# Shaping a nanobody against a RelE/StbE toxin

A tryptophan sits in a loop near the C-terminal end of the target, an addiction module toxin of the RelE/StbE family from Pseudomonadota. The starting nanobody gathers framework, CDR2 and CDR3 residues around this ring, while CDR1 reaches a nearby helix and loop.

Target sequence: MNLRYTPQARSDLAEIHDYIAQENPAAARRVVQLVRDSAKALPDNPLVGRPGRVPGTRELAIGRFPFVLAYRVSSDEVQILSVIHTARAWPESF

Starting nanobody: QVQLVESGGGLVQAGGSLRLSCAASGSLLFLYNVGWYRQAPGKQRELVAAIMADGTMKYADSVKGRFTLSRDNAKNTVYLQMNSLKPEDTAVYYCNVRGRDSYWGQGTQVTVSS

Predicted starting complex, target first:
Amino acid sequence: MNLRYTPQARSDLAEIHDYIAQENPAAARRVVQLVRDSAKALPDNPLVGRPGRVPGTRELAIGRFPFVLAYRVSSDEVQILSVIHTARAWPESF
Amino acid sequence: QVQLVESGGGLVQAGGSLRLSCAASGSLLFLYNVGWYRQAPGKQRELVAAIMADGTMKYADSVKGRFTLSRDNAKNTVYLQMNSLKPEDTAVYYCNVRGRDSYWGQGTQVTVSS
């Protein structure tokens, strides 16, 4: 089973790297590597992520960081669609 | 996992100041929404101040103008500067980090005597 990144997913990963690298270049490299390693495991276990918000997609949590990897599975391919920053808005009003 | 340690609480007279720290390990705080909550005995935990991942800062009306958030990303720490403290500010203060999951520190006691 092949692994492929969309243009959007490549752009997302570059943006996440640059965001983190402004504060911590070594952490930026570690996060990118963790995303790539997580994605690389998907062809062998394509259903490990949870069903995604978009029908026909799945989402894999990225370790201890607030990111998810959104992907799609076909007969021959795992396609990485995006990398999403999952920061949560406060529901409480002040 | 993500671990949070609050510090800087203590006993202070009304009108005094304290600075609380929330130091994190296991992740990078600037990627999260970070909140300070407090809970007085017999009361519900309430959100006091929050700094969003994008840097936006929000304050409860009861503390606005007296409490100030700051963030030191190199130290992976969020601070709450509390000035002009009142007996009503007496509570256990908790740091909370929200991303995919919610993480809490152990809390630090703040006691303001008159």

Numbering is sequential along each chain, not an antibody scheme. Each mutant is compared with its parent, the best design so far. All structures and binding outcomes here are computational estimates, and none has been measured.

## 1. What does Tyr32Ile + Ala53Ser do?

Prediction: The effect is strongly negative. In the parent, CDR1's Tyr32 rests on target Pro66 and hydrogen-bonds to the Arg64 backbone, while the backbone of CDR2's Ala53 bonds to target Tyr19. The mutant cannot be placed reliably. Isoleucine may be a poor substitute for a flat ring, but either change could be responsible.

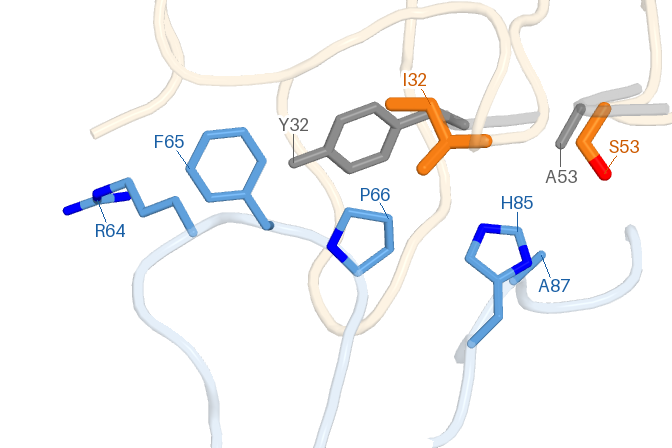
Tyr32Ile + Ala53Ser near target Arg64, Pro66 and His85, with old side chains gray, new ones orange and target residues blue. In every panel, a dashed line is a polar contact in that particular model; the discussion ignores those that don't recur across predictions.

## 2. How does Leu28Ser + Asn33Gln + Ala50Ile fare?

Prediction: A large negative effect results, with no dependable binding position. The parent's Leu28 lies against target Phe65. Its Asn33 and Ala50 both touch target Trp90, and Asn33 also bonds to the Arg88 backbone. Serine removes hydrophobic surface and the other changes add bulk, so several causes are plausible.

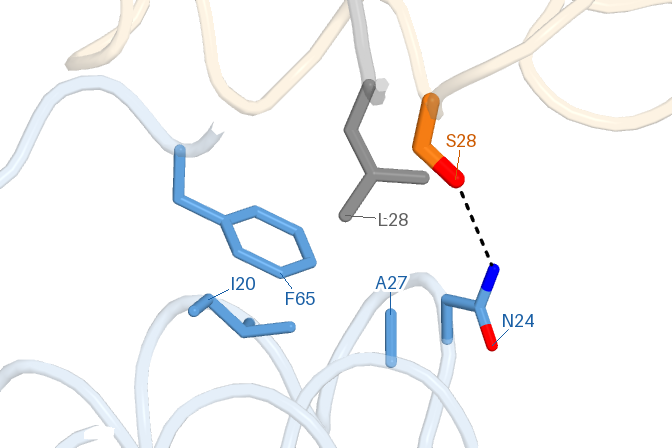
Leu28Ser beside target Ile20, Ala27 and Phe65.

## 3. What follows from Leu28Pro + Asn33Asp + Asp101Glu?

Prediction: The effect is negative, and the mutant's placement is uncertain. Proline constrains CDR1 where leucine meets target Phe65, and aspartate cannot donate a side-chain hydrogen bond as Asn33 can. CDR3's Asp101 has no consistent partner in the parent, making the CDR1 changes likelier suspects.

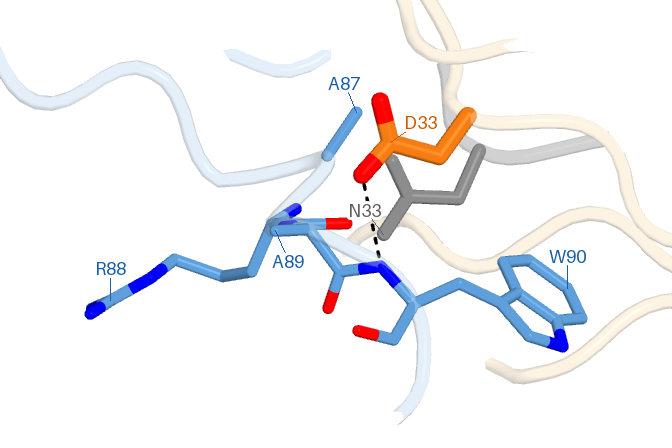
Asn33Asp beside target Ala87, Arg88 and Trp90.

## 4. What happens with Tyr32Gln?

Prediction: This single change has a strongly negative effect and leaves no trustworthy model of the complex. Glutamine can form hydrogen bonds, as Tyr32 does with the target's Arg64 backbone, but has no ring to lay against Pro66. Polarity alone seems insufficient here.

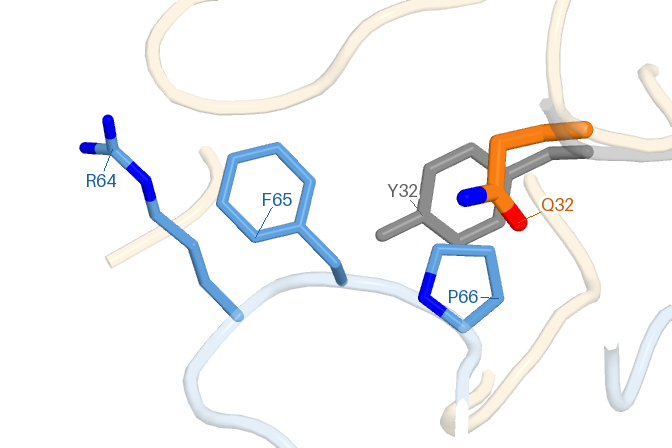
Tyr32Gln, overlaid on the parent's pose, with target Arg64, Phe65 and Pro66.

## 5. Where does Leu28Gly + Ala50Val + Lys58Asn lead?

Prediction: The effect is negative by a wide margin, with no settled binding arrangement. In the parent, these positions meet target Phe65, Trp90 and Phe94, respectively. Glycine and asparagine offer less carbon surface to those rings, and valine adds branching, but their contributions cannot be separated.

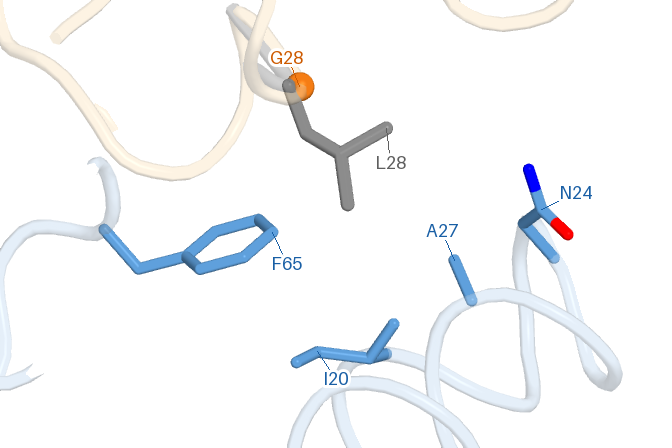
Leu28Gly, overlaid on the parent's pose, near target Ile20, Ala27 and Phe65.

## 6. What is the effect of Tyr32Phe?

Prediction: It is positive. Removing the hydroxyl costs the hydrogen bond to the target's Arg64 backbone, yet the ring stays against Pro66. Alongside the isoleucine and glutamine mutants, this suggests that the aromatic face matters and the polar group is dispensable. This mutant becomes the parent.

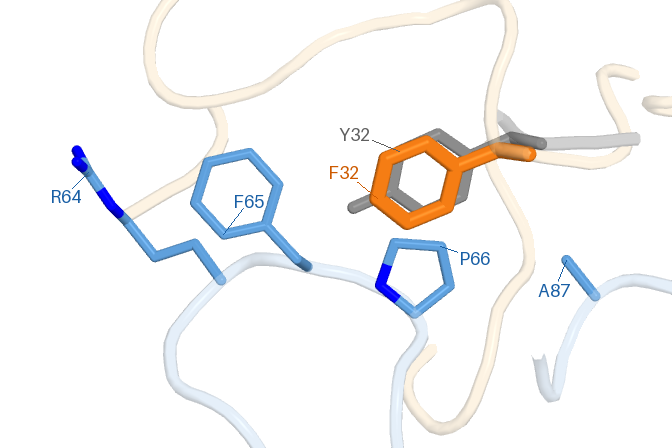
Tyr32Phe beside target Arg64, Phe65 and Pro66.

## 7. How does Asn33Asp behave alone?

Prediction: The effect is negative, so Asn33 stays. Both side chains touch target Trp90, and the contacts do not explain the difference. Aspartate is nearly the same shape, which points to its charge or its missing hydrogen-bond donor as a possible cause.

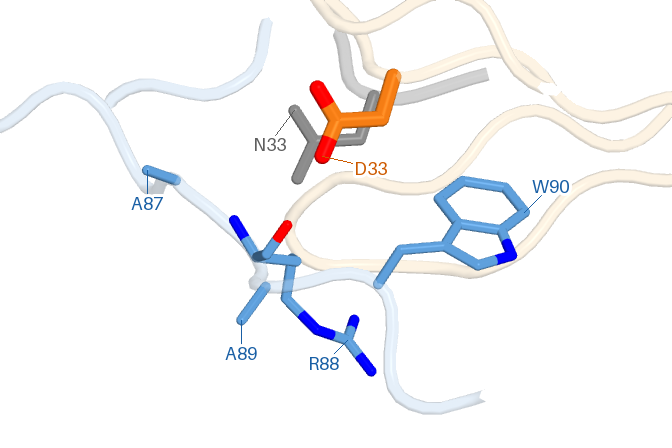
Asn33Asp against the target stretch from Ala87 to Trp90.

## 8. What does Ser27Pro bring?

Prediction: A negative effect follows. Ser27 in CDR1 hydrogen-bonds to the target's Arg64 backbone, whereas proline only grazes that residue. The binder's Gly26 also loses its bond to Arg64, and Leu28 leaves target Ala27 and Phe65. Proline's rigid ring probably reshapes this stretch of loop.

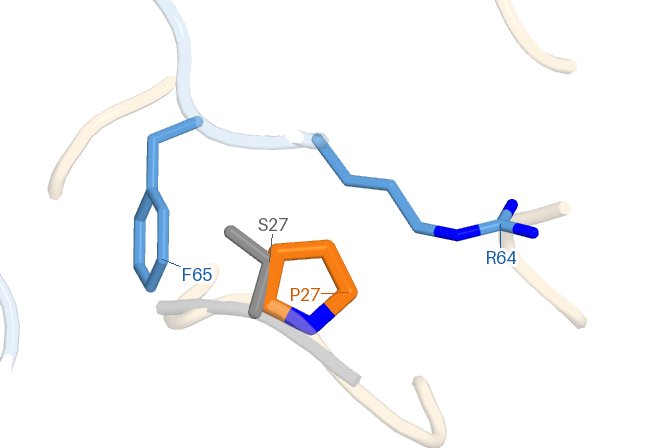
Ser27Pro next to target Arg64 and Phe65.

## 9. What comes of Gly26Arg + Arg98Lys + Arg100Tyr?

Prediction: The combined effect is positive, and all three changes carry forward. In CDR3, Arg100 touches target Ala61 and Val68 but sits near the like charge of Arg50. Tyrosine removes that likely repulsion, keeps those contacts, extends to Arg50, Thr86 and Trp90, and hydrogen-bonds to Glu59 and, through its backbone, Thr86.

Arg26 keeps glycine's backbone bond to target Arg64 and adds side-chain contact. Lys98 gives up arginine's contact with target Trp90 and its salt bridge to Glu92, while the binder's Tyr37, Leu47 and Met52 also leave Trp90. Tyr100 is the likeliest source of the gain, though it is not tested alone.

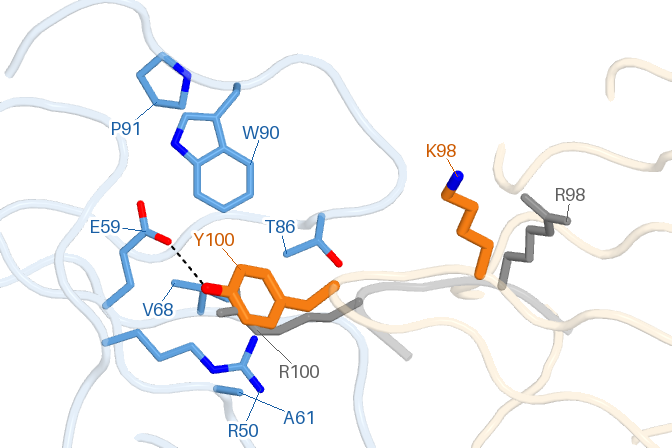
Arg100Tyr and Arg98Lys among target Arg50, Glu59, Ala61, Val68, Thr86 and Trp90.

## 10. How does Ala50Phe + Asp101Glu compare?

Prediction: The effect is positive, making this the new parent. Ala50 in CDR2 has no steady partner by this stage, but phenylalanine reaches target Glu92, Ser93 and Phe94. Glu101 preserves the salt bridge that Asp101 now makes with target Arg50. The binder's Ala60 gains contact with Phe94 and Lys98 with Glu92, while Tyr100 loses its bond to Thr86. Filling space beside the target's tail plausibly helps, although the credit remains shared.

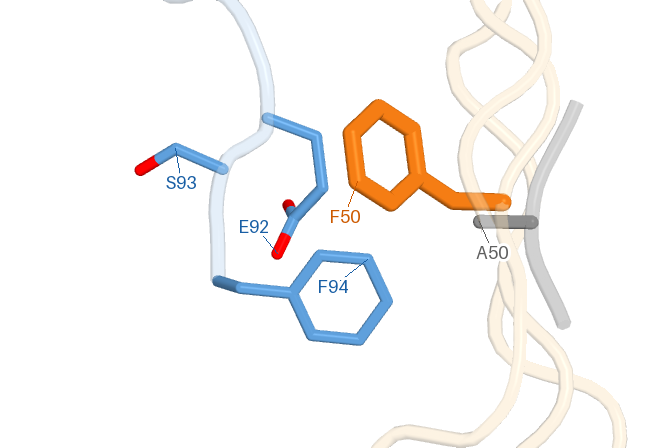
Ala50Phe beside target Glu92, Ser93 and Phe94.

## 11. What does Asn33Trp + Lys98Ser + Tyr103Asn do?

Prediction: The effect is sharply negative, and no reliable complex emerges. The parent's Asn33 hydrogen-bonds to the backbones of target Ala87 and Trp90, a snug role for which tryptophan may be too large. Serine also shortens the side chain touching target Glu92, while Tyr103 only brushes target Gly63.

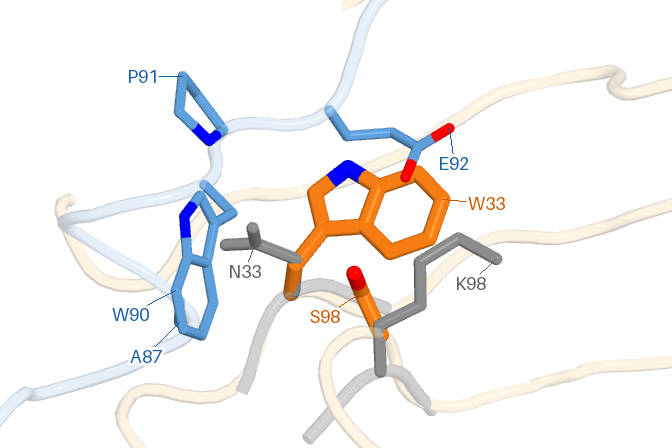
Asn33Trp and Lys98Ser, overlaid on the parent's pose, near target Ala87, Trp90 and Glu92.

## 12. What happens with Arg26Tyr + Asn33Arg + Tyr59Phe?

Prediction: The result is a large negative effect. Arg33 touches target Pro91 in place of asparagine's bonds to Ala87 and Trp90. Tyr26 lies against target Arg64 and Phe65, but positions 26 and 27 both lose their bonds to Arg64, and Phe50 leaves Glu92 and Ser93. Binder position 59 skims Phe94 either way. New contacts from Leu28 to target Ala27 and Tyr100 to target Arg50 apparently cannot compensate.

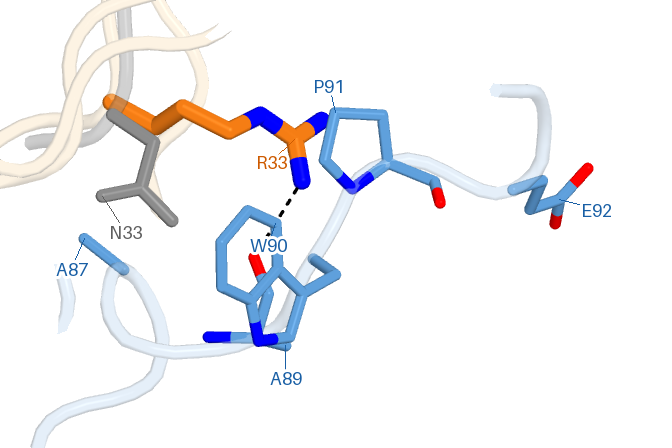
Asn33Arg near target Ala87, Trp90 and Pro91.

## 13. How does Phe50Trp + Met52Lys + Ala53Val fare?

Prediction: These CDR2 changes have a negative effect. Trp50 fails to keep phenylalanine's hold on the target's tail, and Lys52 loses methionine's contact with Pro91. Val53 touches target Ala87 but lacks alanine's backbone bond to Tyr19. Asn33 loses its Ala87 packing and Trp90 bond, and Leu47 leaves Phe94, suggesting that added bulk or charge disturbs the wider fit.

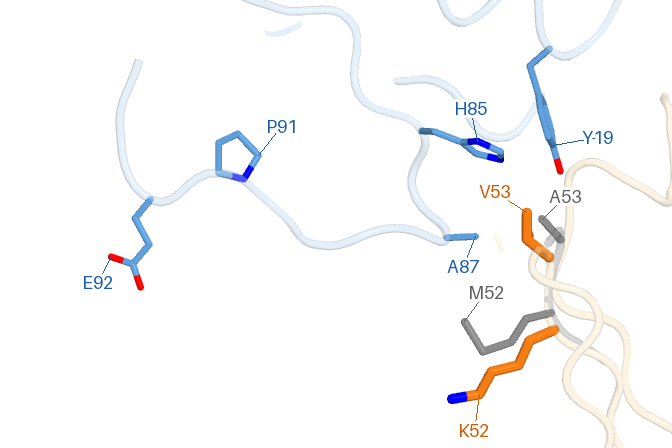
Ala53Val and Met52Lys near target Tyr19, Ala87 and Pro91.

## 14. What is the effect of Arg26Gly?

Prediction: It is essentially neutral, and the parent keeps Arg26. Glycine makes only glancing contact with target Arg64 in place of the backbone bond, while Lys98 trades packing against target Glu92 for a salt bridge. Arginine appears to add little here, which points toward the CDR3 changes as the source of mutant 9's gain.

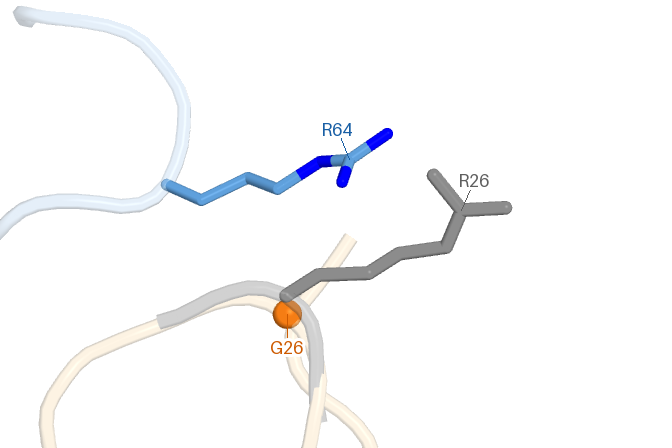
Arg26Gly beside target Arg64.

## 15. What follows from Phe50His + Tyr59Met?

Prediction: The effect is heavily negative. The smaller, more polar His50 keeps no steady contact with target Glu92, Ser93 or Phe94, and Met59 loses tyrosine's faint touch on Phe94. The nanobody shifts, breaking the bonds from Arg26 and Ser27 to target Arg64 and from Asn33 to Trp90. Phe50 has more contact to lose, so its replacement is the likelier cause.

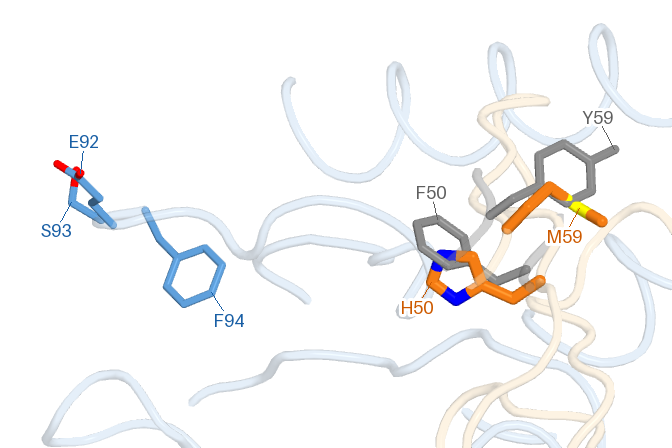
Phe50His and Tyr59Met near target Glu92, Ser93 and Phe94.

## 16. What does Phe30Arg do?

Prediction: Its effect is strongly negative, leaving the binding position unresolved. Phe30 in CDR1 nestles against Tyr19, Ile20 and Glu23 on a target helix. Arginine could in principle pair with Glu23, but the outcome suggests that this patch prefers a hydrophobic ring.

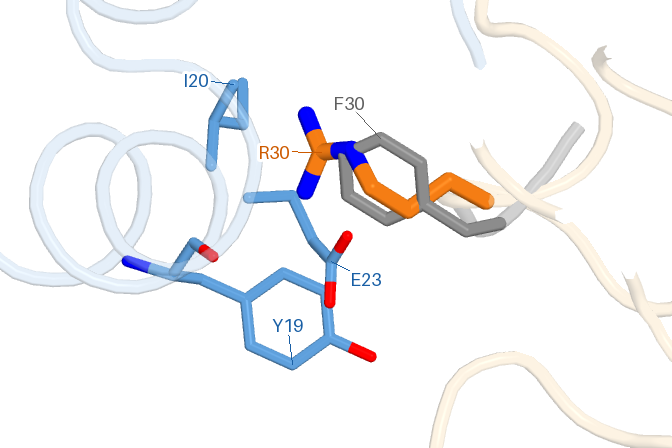
Phe30Arg, overlaid on the parent's pose, with target Tyr19, Ile20 and Glu23.

## What does this target want from a binder?

The best design is mutant 10, carrying Gly26Arg + Tyr32Phe + Ala50Phe + Arg98Lys + Arg100Tyr + Asp101Glu. It is predicted to bind far better than the start, with a confidently modelled interface.

Final nanobody: QVQLVESGGGLVQAGGSLRLSCAASRSLLFLFNVGWYRQAPGKQRELVAFIMADGTMKYADSVKGRFTLSRDNAKNTVYLQMNSLKPEDTAVYYCNVKGYESYWGQGTQVTVSS

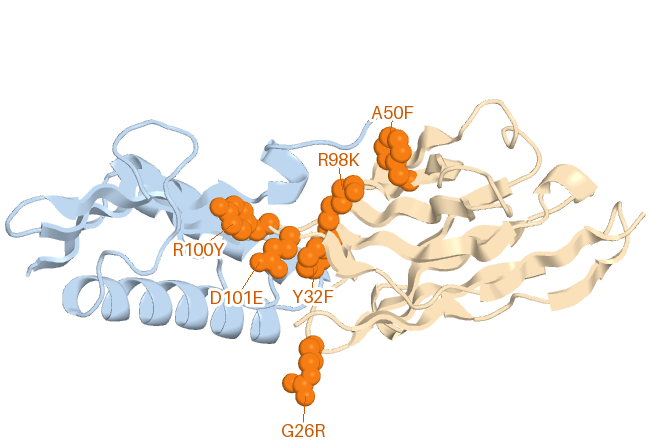
The whole final complex, with the target pale blue, the binder pale orange and side chains that differ from the start as orange spheres.

The predictions favor a hydrophobic CDR1 over the target's Tyr19, Ile20, Phe65, Pro66 and Phe67. Single changes support phenylalanine at binder positions 30 and 32. Leu28 and Leu31 complete that surface, though Leu28 changes only in combinations and Leu31 is untested. Small polar side chains suit the target's exposed backbone: Ser27 for Arg64, and Asn33 for Ala87 and Trp90.

Elsewhere, with evidence only from combined changes, the predictions favor Phe50 against the target's Glu92 to Phe94, an uncharged aromatic Tyr100 beside Ala61, Val68 and Glu59, and an acidic residue at 101 facing Arg50. Position 26 tolerates glycine or arginine.

They disfavor proline at 27, arginine at 30, glutamine at 32 and aspartate at 33. More tentatively, they argue against shrinking Leu28, enlarging Asn33, replacing Phe50 with histidine or tryptophan, and placing a positive charge next to the target's Arg50.